# Fitting an antibody to the charged helices of tubulin-specific chaperone A

How does an antibody grip a surface that water already suits so well? This site on tubulin-specific chaperone A, from Agaricomycetes, is mostly helical and mixes glutamates and arginines with leucines and valines. Covering a charged group strips away its water, so a binder has to offer something in return while also fitting the nonpolar side chains next door.

The target sequence: MSDVASLRKQLKIKTGSAKRLYKEHRLYQKEAEDLKRKLDQHIADNAEEWDIKNTRRMLEESGKMITDSATRLGAVVQEIRDLVVAAEQNPELAEDEELMKARETLEEVSV

The starting antibody Fv: VH: QVQLVQSGAEVKKPGASVKVSCKASGYTFRKYSINWVRQAPRQGLEWMGMISLLKRKTRYAQKFKDRVTMTRDTSTSTVYMELSSLRSEDTAVYYCARALTYIPEADYFDYWGQGTLVTVSS VL: DIVMTQTPLSLSVTPGQPASISCRSSESLPVIFGYTRLYWYLHKPGQPPQLLIYLVSNRYSGVPDRFSGSGSGTDFTLKISRVEAEDVGVYYCMQKNEGIRTFGGGTKVEIK

In silico complex, binder last:
């Protein structure tokens, strides 16, 4: 497989991974927001102690998933950045569709 | 040499629209986003929005969302900012600025246009 | 949108003396992929704004080392170790969050 074909393939694969991880990360953030509201409501409603404890535990677990997904996304983003740098040094890839899609993905996930 | 050249000063009446141009040269036009920042007399800088030239995606500050439109013309390497339903409060100097938004370490406004004065008076 | 509050509104500084400008955000600015998106710009009369500091503490190319930035969370600071006549102007912090940028209100620096 040529260096050009290898770079294009890796750009495509890693870009897809970043998009999936970004979506997953945003879903965990939303889950934690919902659990926080639920916890606040339980406290305000003077709910049973086990309900409050259980909701707090679920919020803590959601927080771990946010951290884990952010770490994995960061790693993939760094891989894409390295591939983009390599691809930009290759004239054959200057107008490549996968390079353009990778740049677009990096821009999107940089929030 | 990177350069952003804006259209000339304009005088408008309330309720009208204005369209300011920003022509880019000296760099790869489609890699950089273009951002618009204004400054009213005796006021601070105010970010209005941006257009991503990678995918034509726009993002606007909430204050301007219903009145601003940013567009591009790749053939002339030019970005436009149109502000409608003008009020006297829109009297300001309007700047365009570029940012390399897909690189976090370079996602800053390094080059700015010279500014365009828009005066809104009855 | 995140509100950035700068203090003081103005500084009158004897040449060679230090200056310190504070910028406070209405919400904690996140650390995303190792970055906090906080920037400092200087706007001199008759010129477009110019970049001084990016990502809290990094000096832009050509910016003298008398400028330094620091901070985290809600509190950020720009320091000028020895103010010179060429430093006169209005300093702005700026943040980016969720694709939205907001500037602070500005701090005017003048020479006594």

HC and LC mark the antibody's heavy and light chains, and numbering is sequential along each chain shown. Every structure and binding effect here is a computed prediction, unmeasured and possibly mistaken. Each round makes a mutation in the best design so far, which we call the template.

## 1. HC Tyr102→Val

Would you call HC Tyr102→Val beneficial, detrimental or neutral? Detrimental, the prediction says, and severely so.

This CDR-H3 tyrosine hydrogen-bonds to target Glu88 and Arg103 and lies against Arg103, Leu106 and Glu107. Valine has neither its reach nor its hydroxyl, so it probably cannot fill either role. The variant yields no reliable model of the complex, and we keep tyrosine.

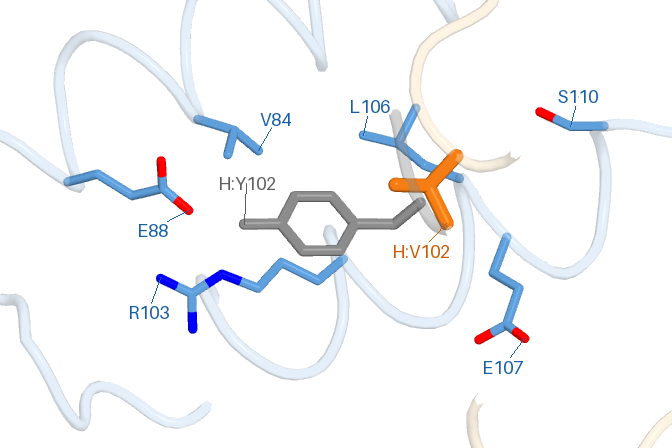
HC Tyr102→Val, with the old side chain in gray, the new one in orange, and target residues including Glu88, Arg103, Leu106 and Glu107 in blue. In every panel, a dashed line is a polar contact in that particular model; the text counts only contacts that most of the models share.

## 2. HC Lys31→Trp

Should we consider HC Lys31→Trp a downgrade from the template? No, it is predicted to be essentially a lateral move.

In CDR-H1, lysine rests against target Arg103, bringing like charges together. Tryptophan keeps the contact without the charge, and HC Pro104 now meets target Arg81. The contacts do not explain why this brings no benefit. Lysine stays.

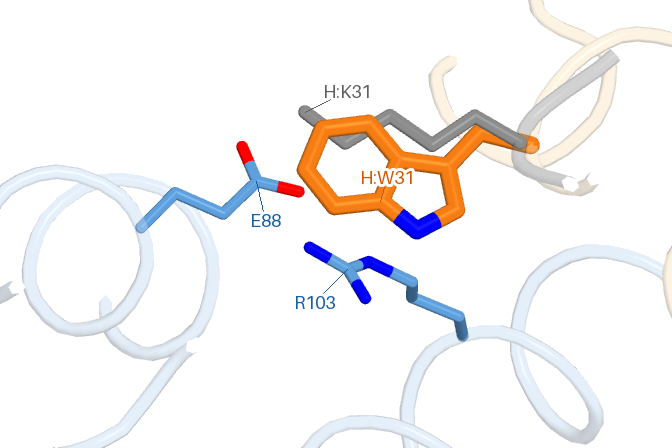
HC Lys31→Trp beside target Glu88 and Arg103.

## 3. HC Thr101→Gly

Does HC Thr101→Gly leave affinity intact? Yes, computed affinity is about the same.

This CDR-H3 threonine sits against target Glu107, whereas glycine only grazes Glu107 and Ser110. The side chain apparently contributes little in this template, but removing it gains nothing, so it remains.

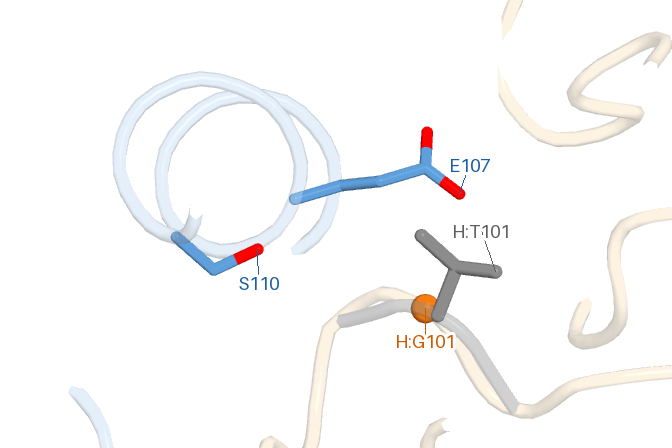
HC Thr101→Gly with target Glu107 and Ser110.

## 4. HC Ser52→Thr

Is HC Ser52→Thr a gain-of-affinity mutation? No, it reduces predicted affinity.

From CDR-H2, serine hydrogen-bonds to target Glu107. Threonine also has a hydroxyl, but its extra methyl may crowd the site or turn that hydroxyl away. With no dependable structure for the variant, this remains an inference. We keep serine.

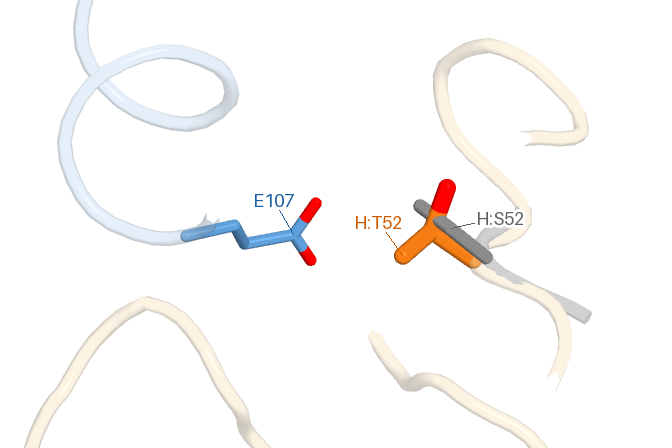
HC Ser52→Thr next to target Glu107.

## 5. HC Tyr102→Phe

What is HC Tyr102→Phe likely to do to binding? It is predicted to diminish it greatly.

Phenylalanine retains the ring that lies against target Arg103, Leu106 and Glu107, but lacks the hydroxyl for hydrogen bonding to Glu88 and Arg103. The variant cannot be placed on the target with confidence. Together with the valine result, this suggests that nonpolar contact alone is insufficient here. The template is unchanged.

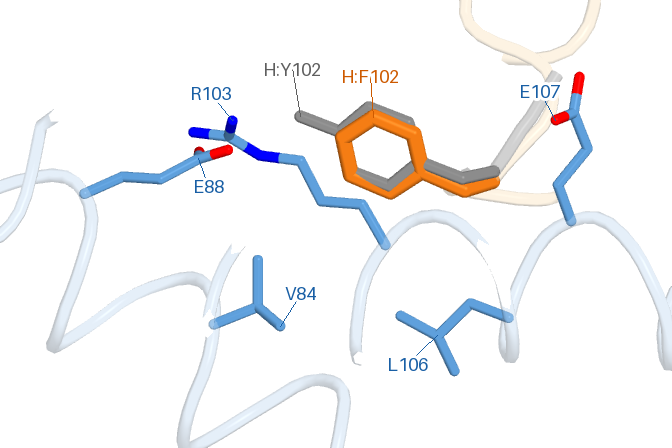
HC Tyr102→Phe among target Val84, Glu88, Arg103, Leu106 and Glu107.

## 6. LC Ile32→Leu

Does LC Ile32→Leu disrupt association with the target? No, modelled association improves.

In CDR-L1, isoleucine touches target Val111, while leucine settles against Ser110. Nearby, LC Phe33 gains contact with target Val77, and LC Arg37 adds a hydrogen bond to the target's Val111 backbone. The two side chains are isomers, so the benefit may come from how the surrounding loop sits. This variant becomes the template.

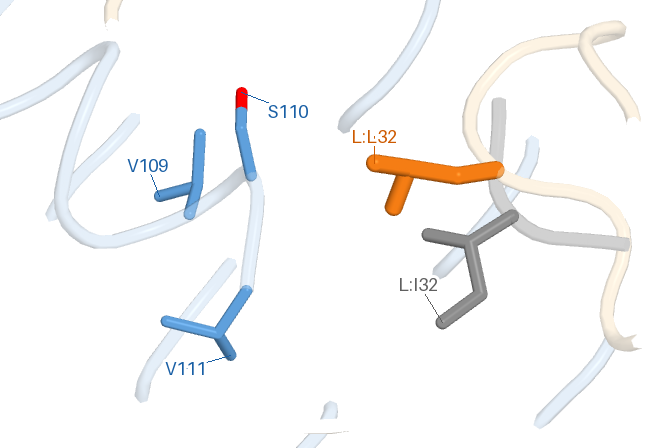
LC Ile32→Leu alongside target Val109, Ser110 and Val111.

## 7. HC Arg59→Met

Which word fits HC Arg59→Met: beneficial, detrimental or neutral? Neutral, by prediction.

This CDR-H2 arginine only brushes target Val111, and methionine finds no lasting contact. There seems to be little at stake in this peripheral charge, and arginine stays.

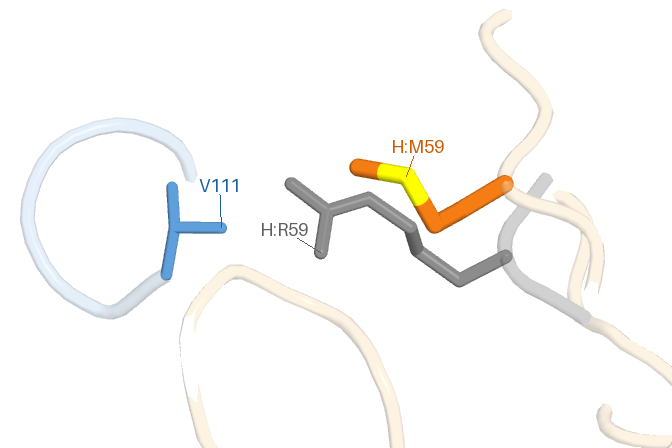
HC Arg59→Met near target Val111.

## 8. HC Glu105→Arg

Is HC Glu105→Arg a step down from the template? Yes, a large one in predicted binding.

Glutamate in CDR-H3 forms a salt bridge with target Arg81. Reversing the charge presumably turns attraction into repulsion, although no trustworthy bound structure shows where the new arginine goes. We retain glutamate.

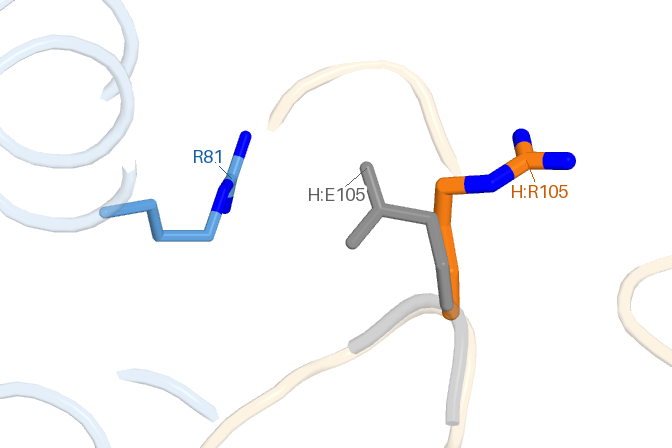
HC Glu105→Arg with target Arg81.

## 9. HC Leu54→Ser

Does affinity stay where it is after HC Leu54→Ser? No, predicted affinity actually increases.

Leucine in CDR-H2 lies across target Arg103, Glu104 and Glu107. Serine keeps only the Glu104 contact, while HC Leu53 comes against target Glu107. A small polar residue may suit this charged patch and leave its neighbour room. The gain comes even though LC Phe33 loses contact with target Leu73, Val77 and Val109. Serine joins the template.

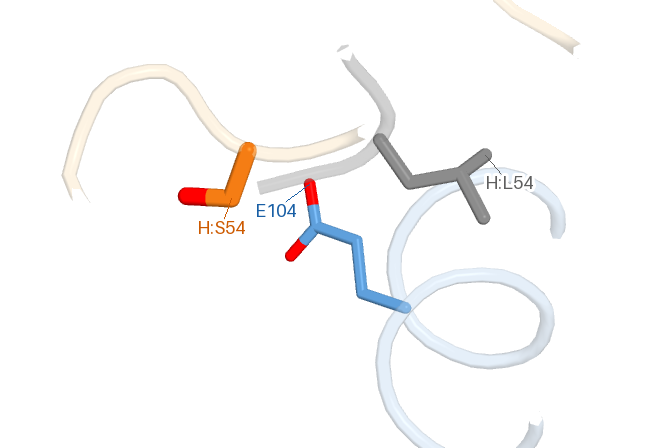
HC Leu54→Ser near target Glu104, with the old binder overlaid on the new pose.

## 10. LC Gly99→Ile

Do we gain affinity from LC Gly99→Ile? No, computed affinity falls.

In the current template, this CDR-L3 glycine only skims target Val111. Isoleucine makes no persistent target contact, so its branched bulk may strain the loop for no return. LC Phe33 regains target Leu73 and LC Tyr35 hydrogen-bonds to target Arg81, but these additions evidently do not compensate. Glycine stays.

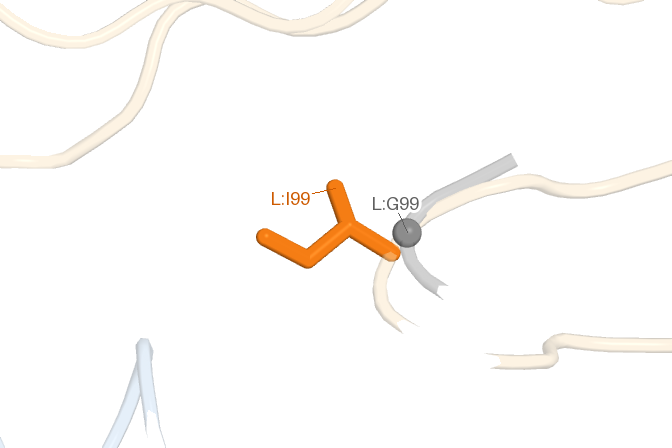
LC Gly99→Ile, with no target residue close enough to be drawn.

## 11. HC Tyr102→Val

What should we expect from HC Tyr102→Val in the present template? Once again, much weaker predicted binding.

Tyrosine now hydrogen-bonds only to target Glu88, while still lying against Arg103, Leu106 and Glu107. Valine again gives no convincing bound arrangement. The improvements elsewhere do not appear to make tyrosine dispensable, so we keep it.

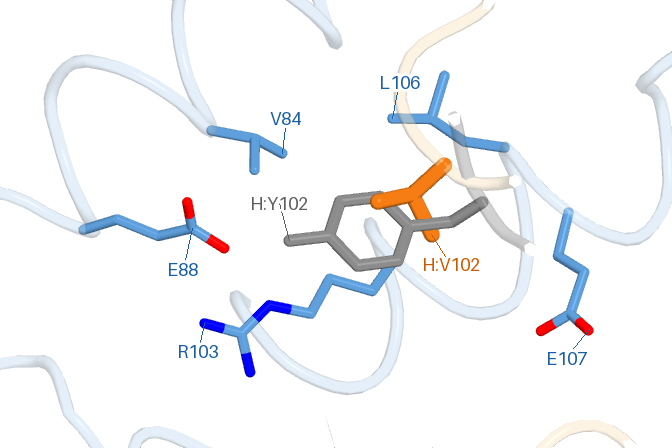
HC Tyr102→Val amid target Val84, Glu88, Arg103, Leu106 and Glu107.

## 12. LC Gly99→Met

Does LC Gly99→Met interfere with association? No, modelled association is essentially unaffected.

Where glycine hardly reaches target Val111, methionine extends to Glu107. Size alone therefore cannot explain the isoleucine result, and a flexible chain without a branch near the backbone may simply be easier to accommodate. The new contact brings no clear advantage, so the template keeps glycine.

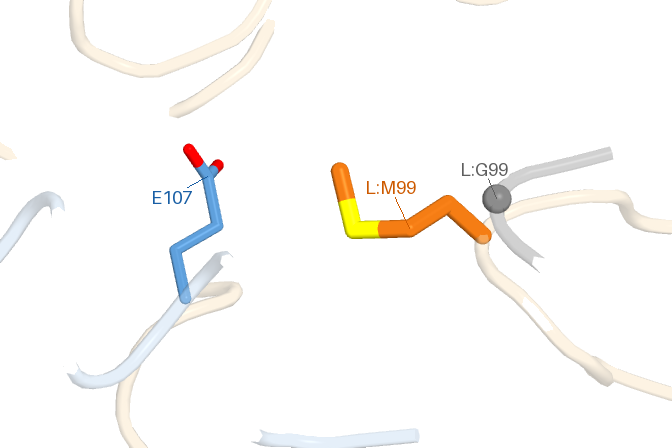
LC Gly99→Met beside target Glu107.

## 13. HC Pro104→Ile

Is HC Pro104→Ile helpful, harmful or neutral? Helpful, according to the prediction.

Proline in CDR-H3 lightly touches target Arg81 and Ser110, and isoleucine merely grazes Arg81, so direct contacts explain little. However, LC Phe33 recovers its packing against target Val77 and Val109. Replacing the constrained proline may let the neighbouring loops settle differently. We carry isoleucine forward.

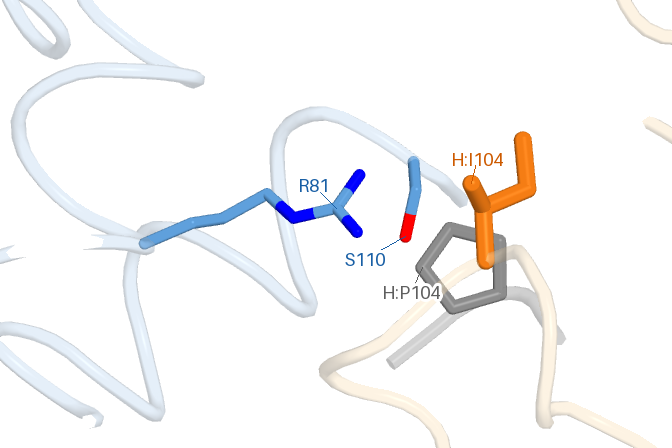
HC Pro104→Ile with target Arg81 and Ser110.

## 14. LC Leu32→Thr

Would LC Leu32→Thr count as a downgrade? No, predicted binding stays roughly level.

Leucine presses against target Ser110. Threonine scarcely touches it, but LC Phe33 picks up that contact, perhaps compensating. Since threonine branches near the backbone just as isoleucine does, branching alone is unlikely to explain round 6. Leucine stays.

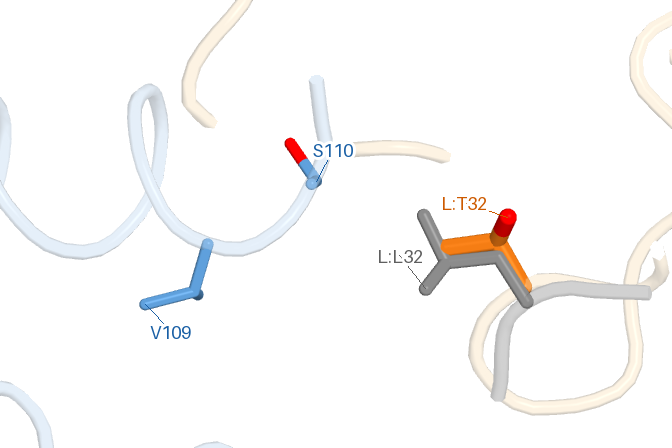
LC Leu32→Thr near target Val109 and Ser110.

## What does this target want from a binder?

The best design combines LC Ile32→Leu, HC Leu54→Ser and HC Pro104→Ile. It is predicted to bind far better than the start, with moderate confidence in the modelled interface.

Its sequence: VH: QVQLVQSGAEVKKPGASVKVSCKASGYTFRKYSINWVRQAPRQGLEWMGMISLSKRKTRYAQKFKDRVTMTRDTSTSTVYMELSSLRSEDTAVYYCARALTYIIEADYFDYWGQGTLVTVSS VL: DIVMTQTPLSLSVTPGQPASISCRSSESLPVLFGYTRLYWYLHKPGQPPQLLIYLVSNRYSGVPDRFSGSGSGTDFTLKISRVEAEDVGVYYCMQKNEGIRTFGGGTKVEIK

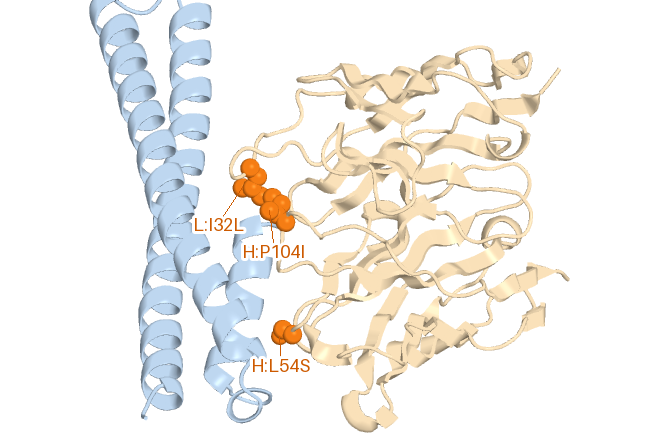
The final complex, with the target in pale blue, the binder in pale orange, and side chains that differ from the start as orange spheres.

The predictions favor well-matched partners for the target's charges. HC position 102 wants tyrosine, with its hydroxyl at target Glu88 and its ring against Arg103, Leu106 and Glu107. HC position 105 wants an acidic side chain facing target Arg81, and HC position 52 wants serine's compact hydroxyl at target Glu107. The final model also pairs HC Arg30, Lys31 and Lys57 with target Glu95, Glu88 and Glu108, respectively, and LC Glu98 with target Arg26, though no round isolates the worth of these salt bridges.

Around this core, the predictions favor small, polar serine over leucine at HC 54, isoleucine over proline at HC 104, and leucine or threonine at LC 32. In the resulting model, LC Phe33 covers the target's nonpolar patch of Leu73, Gly74, Val77 and Val109, while LC Arg37 and Glu98 hydrogen-bond to the backbone at the end of the target chain.

What should we avoid? The predictions argue most strongly against valine or phenylalanine at HC 102 and a positive charge at HC 105. They also disfavor threonine at HC 52 and isoleucine at LC 99, where glycine or flexible methionine fares better.